Student: The target is a DUF5919 domain-containing protein from Actinomycetes: MDASSAYATRSEFLSHYPPHSLFDQAHTVRAVGLSLNLVCQQYPEQCLRHLVETGSEVHCLFLDPAGEAIKRREEEEGYTPGHLSGLTDLNIQTLKRARSRMSADARERMLIGTYDETVRFNIFIVDGSLCVMQPYLPAARGVDSPTFVLQRGSNGDGLFATFEQVMMSLWERGTPT

The starting minibinder has 72 residues: MADRFRFFFSDKKLREFIDELEEYVEARGFMSEEFRRLLRRYRAKYERGEILPPDEAFELLSEFLIELVRAP

The two are predicted to dock like this:
Amino acid sequence: MDASSAYATRSEFLSHYPPHSLFDQAHTVRAVGLSLNLVCQQYPEQCLRHLVETGSEVHCLFLDPAGEAIKRREEEEGYTPGHLSGLTDLNIQTLKRARSRMSADARERMLIGTYDETVRFNIFIVDGSLCVMQPYLPAARGVDSPTFVLQRGSNGDGLFATFEQVMMSLWERGTPT
Amino acid sequence: MADRFRFFFSDKKLREFIDELEEYVEARGFMSEEFRRLLRRYRAKYERGEILPPDEAFELLSEFLIELVRAP
């Protein structure tokens, strides 16, 4: 299966891929980006906790809310200083609270980390087979950015593998928290 | 397979996005000749009032994403 699609905005993407359809049956969810709102704000906390408690792996790598890259991104998007860093810190703390309520085994399956590099992509990979990718552009706010849905397969363009490698590279340089 | 790609952009939204991509790539000083050719083709179609077919739009967007991955 080589289906791929592109949506003009995150809102249009969500109308075709509600978070429940993406995550409810997922065995692995790996995400890197800025504030990771798709997981943190668009998917209910109780659902996320249930997913991990029942055996799934959830790995989230955030742009460091105390770092320099997030400050530069705030300027690029025209946000008040502290806006993106505050949102990102809130999302991290919310995930940490959800993790603290999990069983000991489940907590080991939920990895949270940060990185401090120029943010270029928001990447979510589900079950190693479906990639949701959103580029960060200087003039476009995150909700206005196009969303690409890529599937691992033989479609020939190689984009899934490309963004899987980008994500893996960022994880290698990230810091657990 | 006739429907390998599903494309959910209005023509206006696609045009706006491509304009922003070109500005971004030119400002960064990096653009492959392959991408420049595709962008010129799109611009020529756009100047004639033509709609870029979904498979060509995806090809252009795919090449732009590769440029972003490679950007310094």
């Amino acid at each position: 299966m080589d289906a791929s699609s592109a949506y003009a905005t995150r809102s249009e993407f969500l109308s075709h891929y509600p978070p429940h359809s993406l995550f409810d049956q997922a065995h692995t969810v790996r995400a890197v980006g800025l504030s990771l709102n798709l997981v943190c704000q668009q998917y209910p906390e109780q659902c996320l906790r249930h997913l991990v408690e029942t055996g799934s792996e959830v790995h989230c790598l955030f742009l460091d809310p105390a770092g320099e890259a997030i400050k530069r991104r705030e300027e690029e998007e025209g946000y008040t200083p502290g806006h993106l860093s505050g949102l990102t810190d809130l999302n991290i703390q919310t995930l940490k609270r959800a993790r603290s309520r999990m069983s000991a085994d489940a907590r080991e399956r939920m990895l949270i980390g940060t990185y401090d590099e120029t943010v270029r992509f928001n990447i979510f990979i589900v079950d190693g087979s479906l990639c949701v990718m959103q580029p960060y552009l200087p003039a476009a706010r995150g909700v206005d950015s196009p969303t690409f849905v890529l599937q691992r397969g033989s479609n020939g363009d190689g984009l899934f593998a490309t963004f899987e490698q980008v994500m893996m590279s960022l994880w290698e340089r990230g810091t657990p928290t | 397979m006739a429907d390998r790609f599903r494309f959910f952009f209005s023509d206006k939204k696609l045009r706006e996005f491509i304009d922003e991509l070109e500005e971004y790539v030119e400002a960064r000083g990096f653009m492959s000749e392959e991408f420049r050719r595709l962008l010129r083709r799109y611009r020529a179609k756009y100047e004639r009032g033509e709609i870029l077919p979904p498979d060509e739009a995806f090809e252009l967007l795919s090449e732009f994403l590769i440029e972003l991955v490679r950007a310094p």

Where do they meet?

Tutor: The binder's opening loop pairs backbones with the target strand around Ala6. Helix 1 lies against target Leu137 and Pro146, and helix 3 covers a hydrophobic patch including target Phe121, Met133, Phe148 and Phe163. All structures and outcomes here are computed, not measured.

Student: Binder Lys13 touches target Ala8, and binder Leu65 sits in that patch. Would ordering K13H+L65V give me a better binder?

Tutor: No, a far worse one is predicted, with no reliable pose. Valine may be too short for the patch, though either mutation could be responsible.

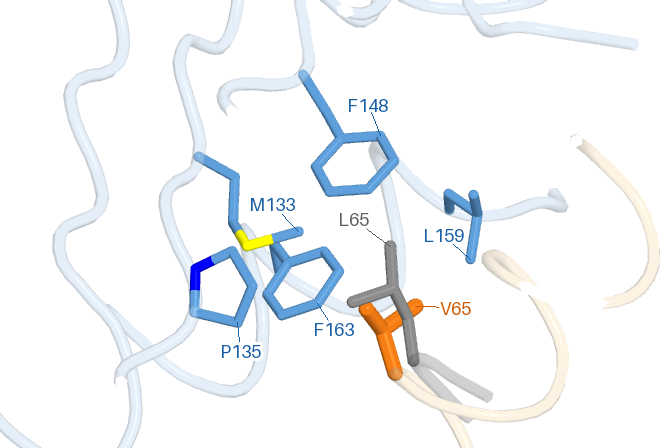
L65V, old side chain gray and new orange, with target Met133, Phe148 and Phe163 in blue. Throughout, dashed lines are the polar contacts of just the one model drawn; the description keeps to bonds found in a majority of the models.

Student: S62I+L65I changes the same leucine and binder Ser62, which grazes target Leu159. Would you keep it or drop it?

Tutor: Drop it; predicted binding suffers. Binder Ile62 meets target Phe148 and Leu159, but position 65 loses target Pro135. Branching near the backbone may fit this patch less well.

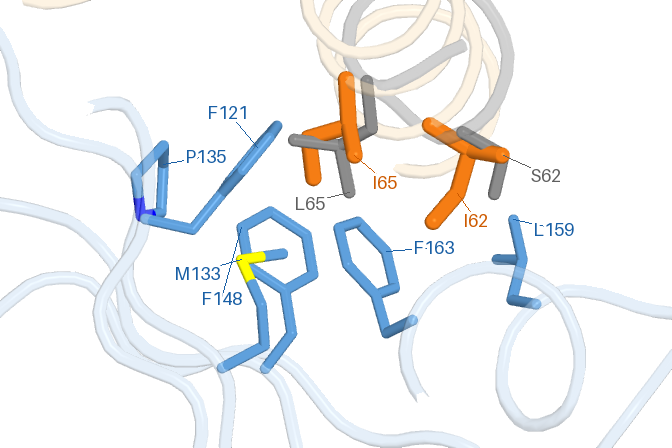
S62I+L65I beside target Pro135, Phe148 and Leu159.

Student: Binder Tyr24 rests on target Pro138, and binder Ala71 brushes target Arg120. In which direction does Y24E+A71M push binding?

Tutor: Upward, in the prediction, making this variant the incumbent, the design we build on. Binder Glu24 still touches the proline, while Met71 has no lasting contact. Binder Phe17 gains target Pro135, so packing may improve indirectly, through either mutation.

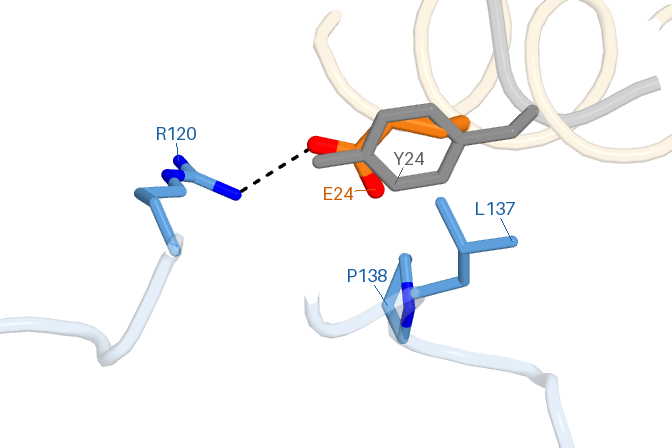
Y24E beside target Arg120, Leu137 and Pro138.

Student: Binder Phe8 and Phe9 line the target strand at Ala6 and Tyr7, and binder Leu21 grazes target Leu137. Does F8V+F9M+L21D compromise recognition?

Tutor: Yes, predicted recognition is severely compromised, and no dependable pose emerges. Removing aromatic packing and putting a charge near a hydrophobic surface are both plausible causes.

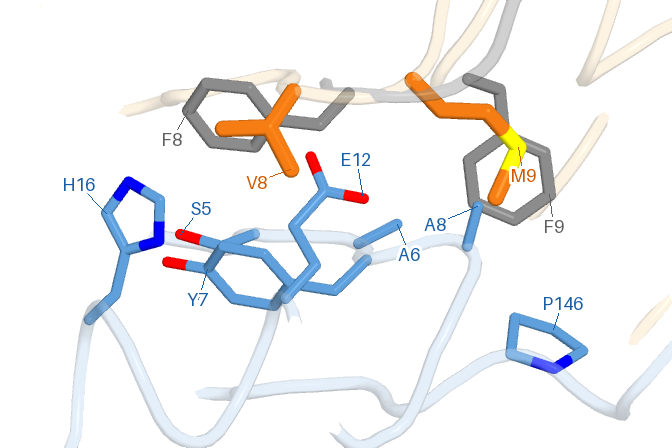
F8V+F9M beside target Ala6, Tyr7 and Ala8.

Student: Binder Arg6 pairs backbones with target Ser4 and Ala6. Binder Ser62 touches target Leu159, and binder Leu68 skims target Phe121. Would R6V+S62A+L68M give me a better binder?

Tutor: No, a much worse one is expected. The pairing and the contact at 62 survive, and binder Met68 reaches target Phe121, Pro135 and Leu137. Binder Phe17 and Leu65 each lose a partner, but the contacts hardly explain such a fall.

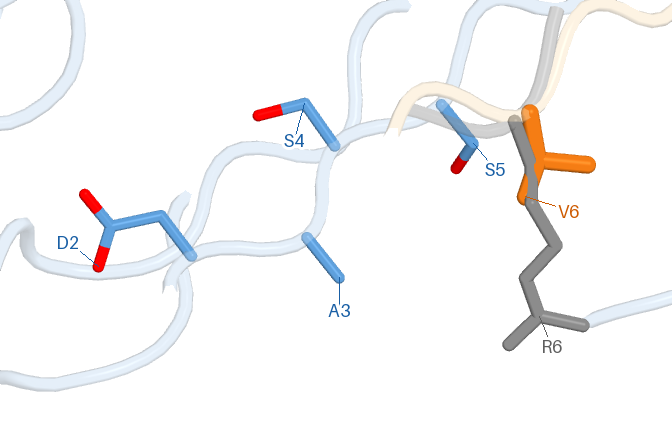
R6V beside target Ala3, Ser4 and Ser5.

Student: Binder Arg4 grazes target Ala3 and Ser4, binder Phe5 leans on that serine, and binder Arg70 has no stable contact. Would you keep R4N+F5M+R70Q?

Tutor: Keep it; modelled binding improves, and it becomes the incumbent. None of the new residues holds the target steadily, and binder Arg6 loses its backbone bond to target Ser4. The contacts leave the gain unexplained.

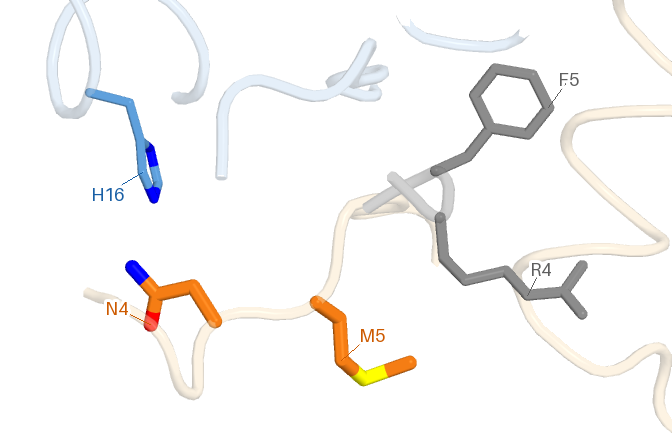
R4N+F5M, with the old binder laid onto the new pose and target His16 drawn.

Student: Binder Asn4 lacks a steady partner, binder Glu20 touches target Leu137 and Arg141, and binder Ser62 meets target Leu159. Which way does N4S+E20Y+S62A push binding?

Tutor: Sharply downward, as modelled. Binder Ser4 and Ala62 make only glancing contact, while Tyr20 lies against target Leu137, Pro138 and Val143 and hydrogen-bonds to the proline's backbone. Binder Phe17 loses target Pro135 and Phe148, so the added bulk may displace helix 1.

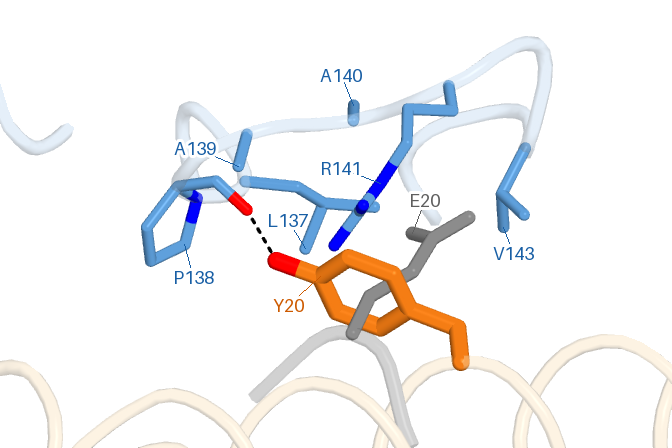
E20Y beside target Leu137, Pro138 and Val143.

Student: Binder Phe17 nestles among target Pro135, Leu137, Pro146 and Phe148, and binder Leu21 touches target Leu137. Does F17W+L21F compromise recognition?

Tutor: Yes, the predicted loss is large. Binder Trp17 shifts toward target Tyr7 and Ala8 and bonds to the backbone of target Asp144, while binder Phe21 takes over much of its old site. The larger rings probably crowd this surface.

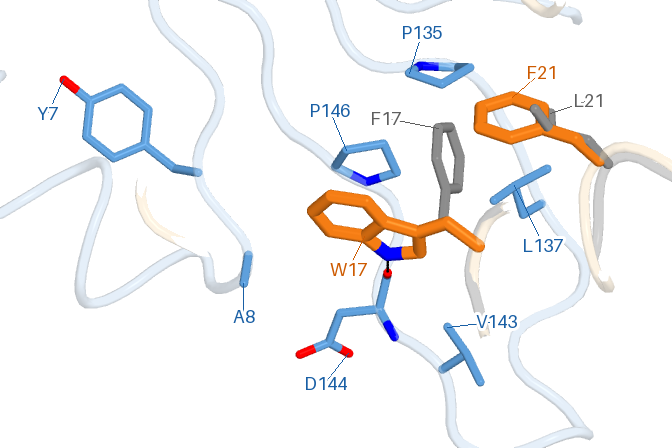
F17W+L21F beside target Tyr7, Pro135, Leu137 and Pro146.

Student: E20A alone trims the binder glutamate lying against target Leu137 and Arg141. Would ordering it give me a better binder?

Tutor: Yes, a better one is predicted, and it is the new incumbent. Binder Ala20 only skims target Leu137, Ala140 and Val143, while binder Glu24 gains a hydrogen bond to the backbone of target Ala139. A small, helix-friendly side chain may let helix 1 settle against this loop.

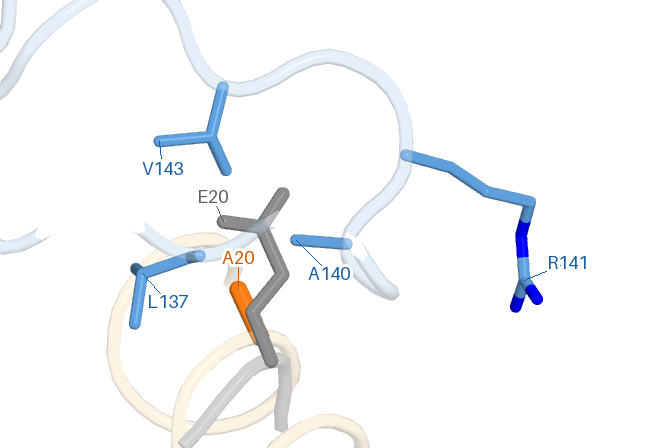
E20A beside target Leu137, Ala140, Arg141 and Val143.

Student: Binder Met5 has no steady contact, binder Arg6 pairs with target Ala6, and binder Lys13 touches target Ala8. Keep or drop M5F+R6V+K13A?

Tutor: Drop it; computed binding suffers. Binder Phe5 and Val6 engage target Ser4, but binder Ala13 scarcely reaches target Ala8, and binder Glu24 loses its hydrogen bond. Those losses may outweigh the gains.

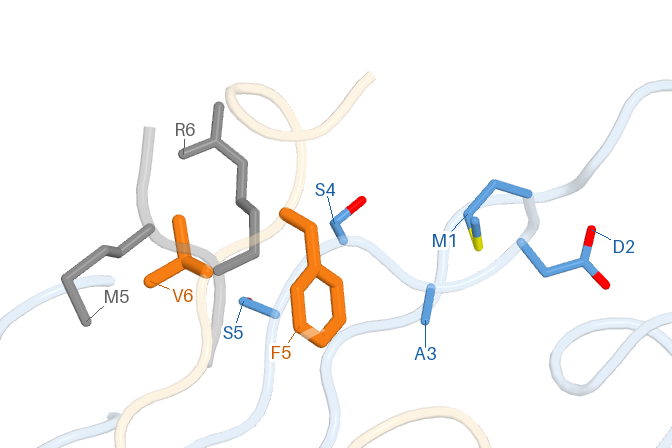
M5F+R6V beside target Ala3, Ser4 and Ser5.

Student: Binder Arg6, Phe8 and Phe9 follow the target strand, with Phe8 covering target Tyr7, Glu12 and His16. Where does R6V+F8K+F9S push binding?

Tutor: Far downward, by prediction. Binder Val6 and Lys8 still pair with the strand, and binder Ser9 hydrogen-bonds to target Ala8 and Glu12, but binder Phe17 loses target Pro135 and Leu137. Polar contacts seem a poor substitute for the rings' packing.

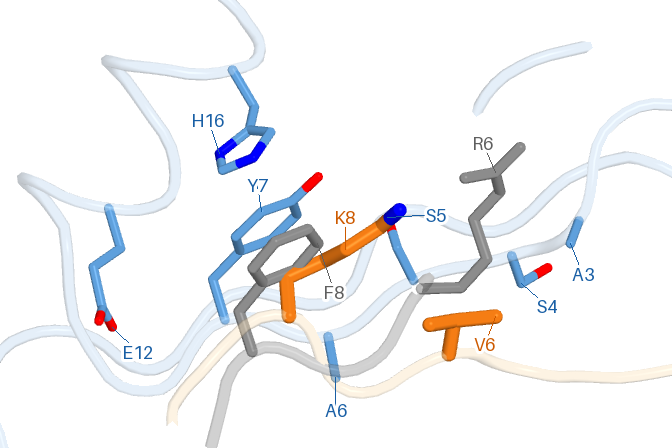
R6V+F8K beside target Ala6, Tyr7, Glu12 and His16.

Student: Binder Glu16 brushes target Val143, and binder Pro53, in a loop, has no lasting contact. Does E16R+P53T compromise recognition?

Tutor: Yes, badly, in the model. Binder Arg16 merely grazes target Gly142 and Val143, Thr53 stays unengaged, and binder Phe17 and Glu24 lose packing. Reversing a charge or removing a rigid proline might shift the helices.

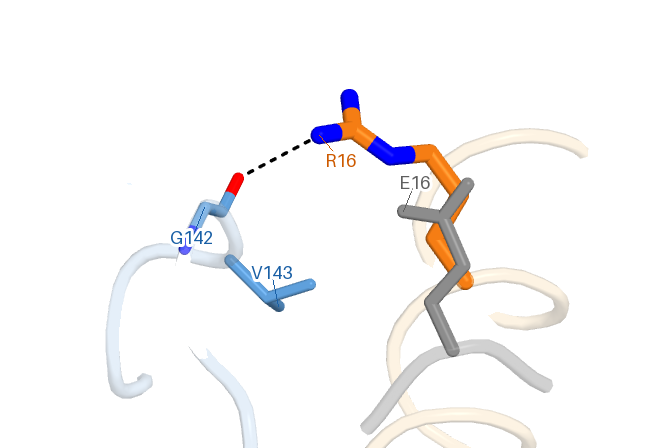
E16R beside target Gly142 and Val143.

Student: Binder Phe9 lies along target Ala6 to Ala8, binder Glu24 holds target Leu137 to Ala139, and binder Leu65 fills the hydrophobic patch. Would F9Y+E24L+L65F be a better binder to order?

Tutor: No, it is predicted to be far worse. Binder Tyr9 scarcely meets the strand, and binder Leu24 cannot make glutamate's hydrogen bond. Binder Phe65 remains in the patch but may be too bulky. Any of these could contribute.

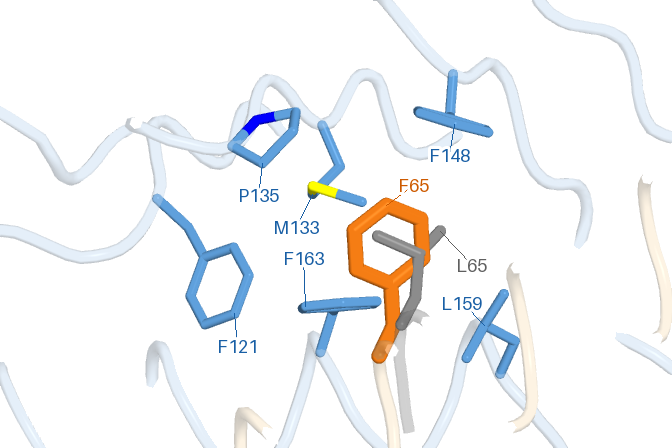
L65F beside target Met133, Pro135, Phe148 and Phe163.

Student: Binder Phe8 covers target Tyr7, Glu12 and His16, and binder Phe58, in helix 3, rests on target Ser4 to Ala6. Would you keep F8K+F58Y?

Tutor: Drop it; expected binding suffers greatly. Binder Lys8 loses target Glu12, His16 and the backbone bond to Ala8, while binder Tyr58 bonds to target Ser4 and touches target Leu159. Both F8K variants fare badly, suggesting the ring matters, though neither isolates it.

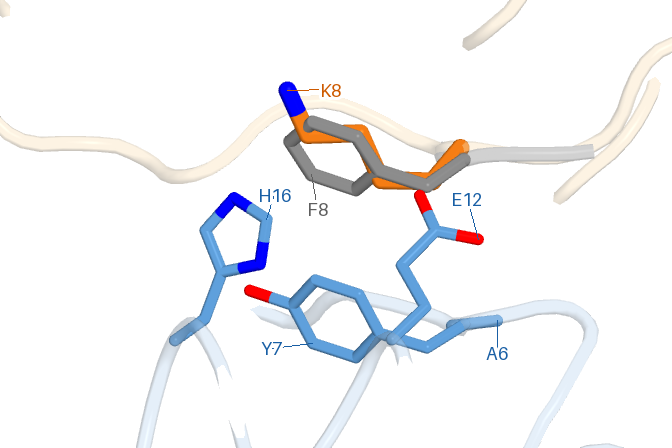
F8K beside target Ala6, Tyr7, Glu12 and His16.

Student: Binder Leu14, in helix 1, makes no sustained target contact. In which direction does L14M push binding?

Tutor: Steeply downward, in the prediction. Binder Met14 makes none either, yet binder Phe17 loses target Pro135, and binder Phe58 loses target Ser4 and Ser5. The leucine may support the fold that positions those rings.

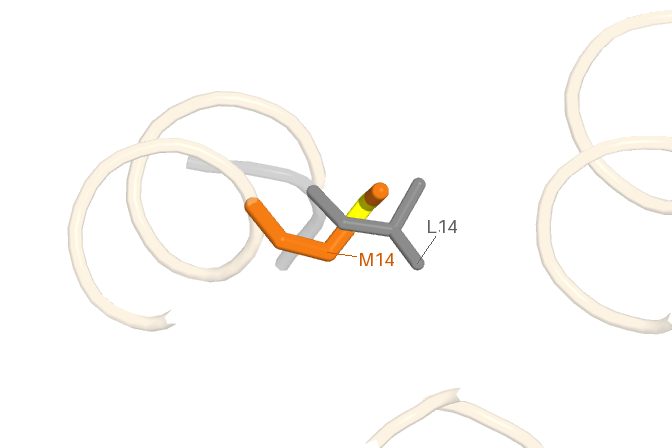
L14M, with no target residue close enough to draw.

Student: Which design is best overall?

Tutor: The incumbent, carrying R4N+F5M+E20A+Y24E+R70Q+A71M, is predicted to bind far better than the start, with a confidently modelled interface: MADNMRFFFSDKKLREFIDALEEEVEARGFMSEEFRRLLRRYRAKYERGEILPPDEAFELLSEFLIELVQMP

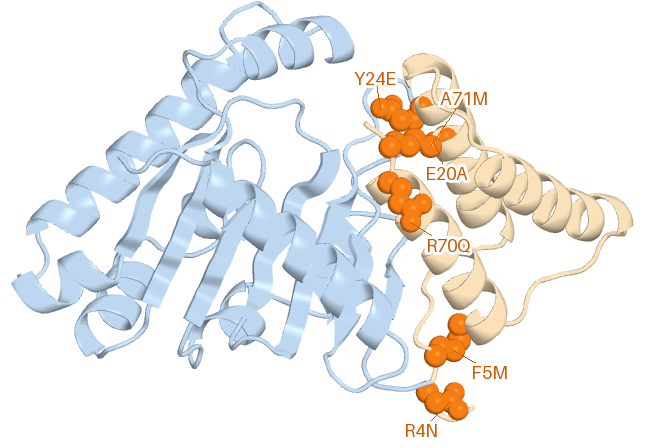
The final complex, target pale blue and binder pale orange, with side chains that differ from the start as orange spheres.

Student: What does this target want from a binder?

Tutor: The predictions favor backbone pairing through binder Arg6 and Phe8, with the rings of binder Phe7, Phe8, Phe9 and Phe58 along the target strand. In helix 1 they favor hydrophobic Phe17 and Leu21 against target Leu137, a small residue at binder position 20, and a glutamate at 24 to bond with the backbone of target Ala139. In helix 3 they favor aliphatic Leu61, Leu65, Leu68 and Val69 over the target's hydrophobic patch.

They disfavor methionine at binder position 14, although it lies off the interface. Less certainly, because the mutations come in groups, they disfavor replacing binder Phe8, Phe9 or Leu65, enlarging positions 17, 20 and 21, and putting valine at 6. A new contact seems to offer little if it unsettles the existing packing.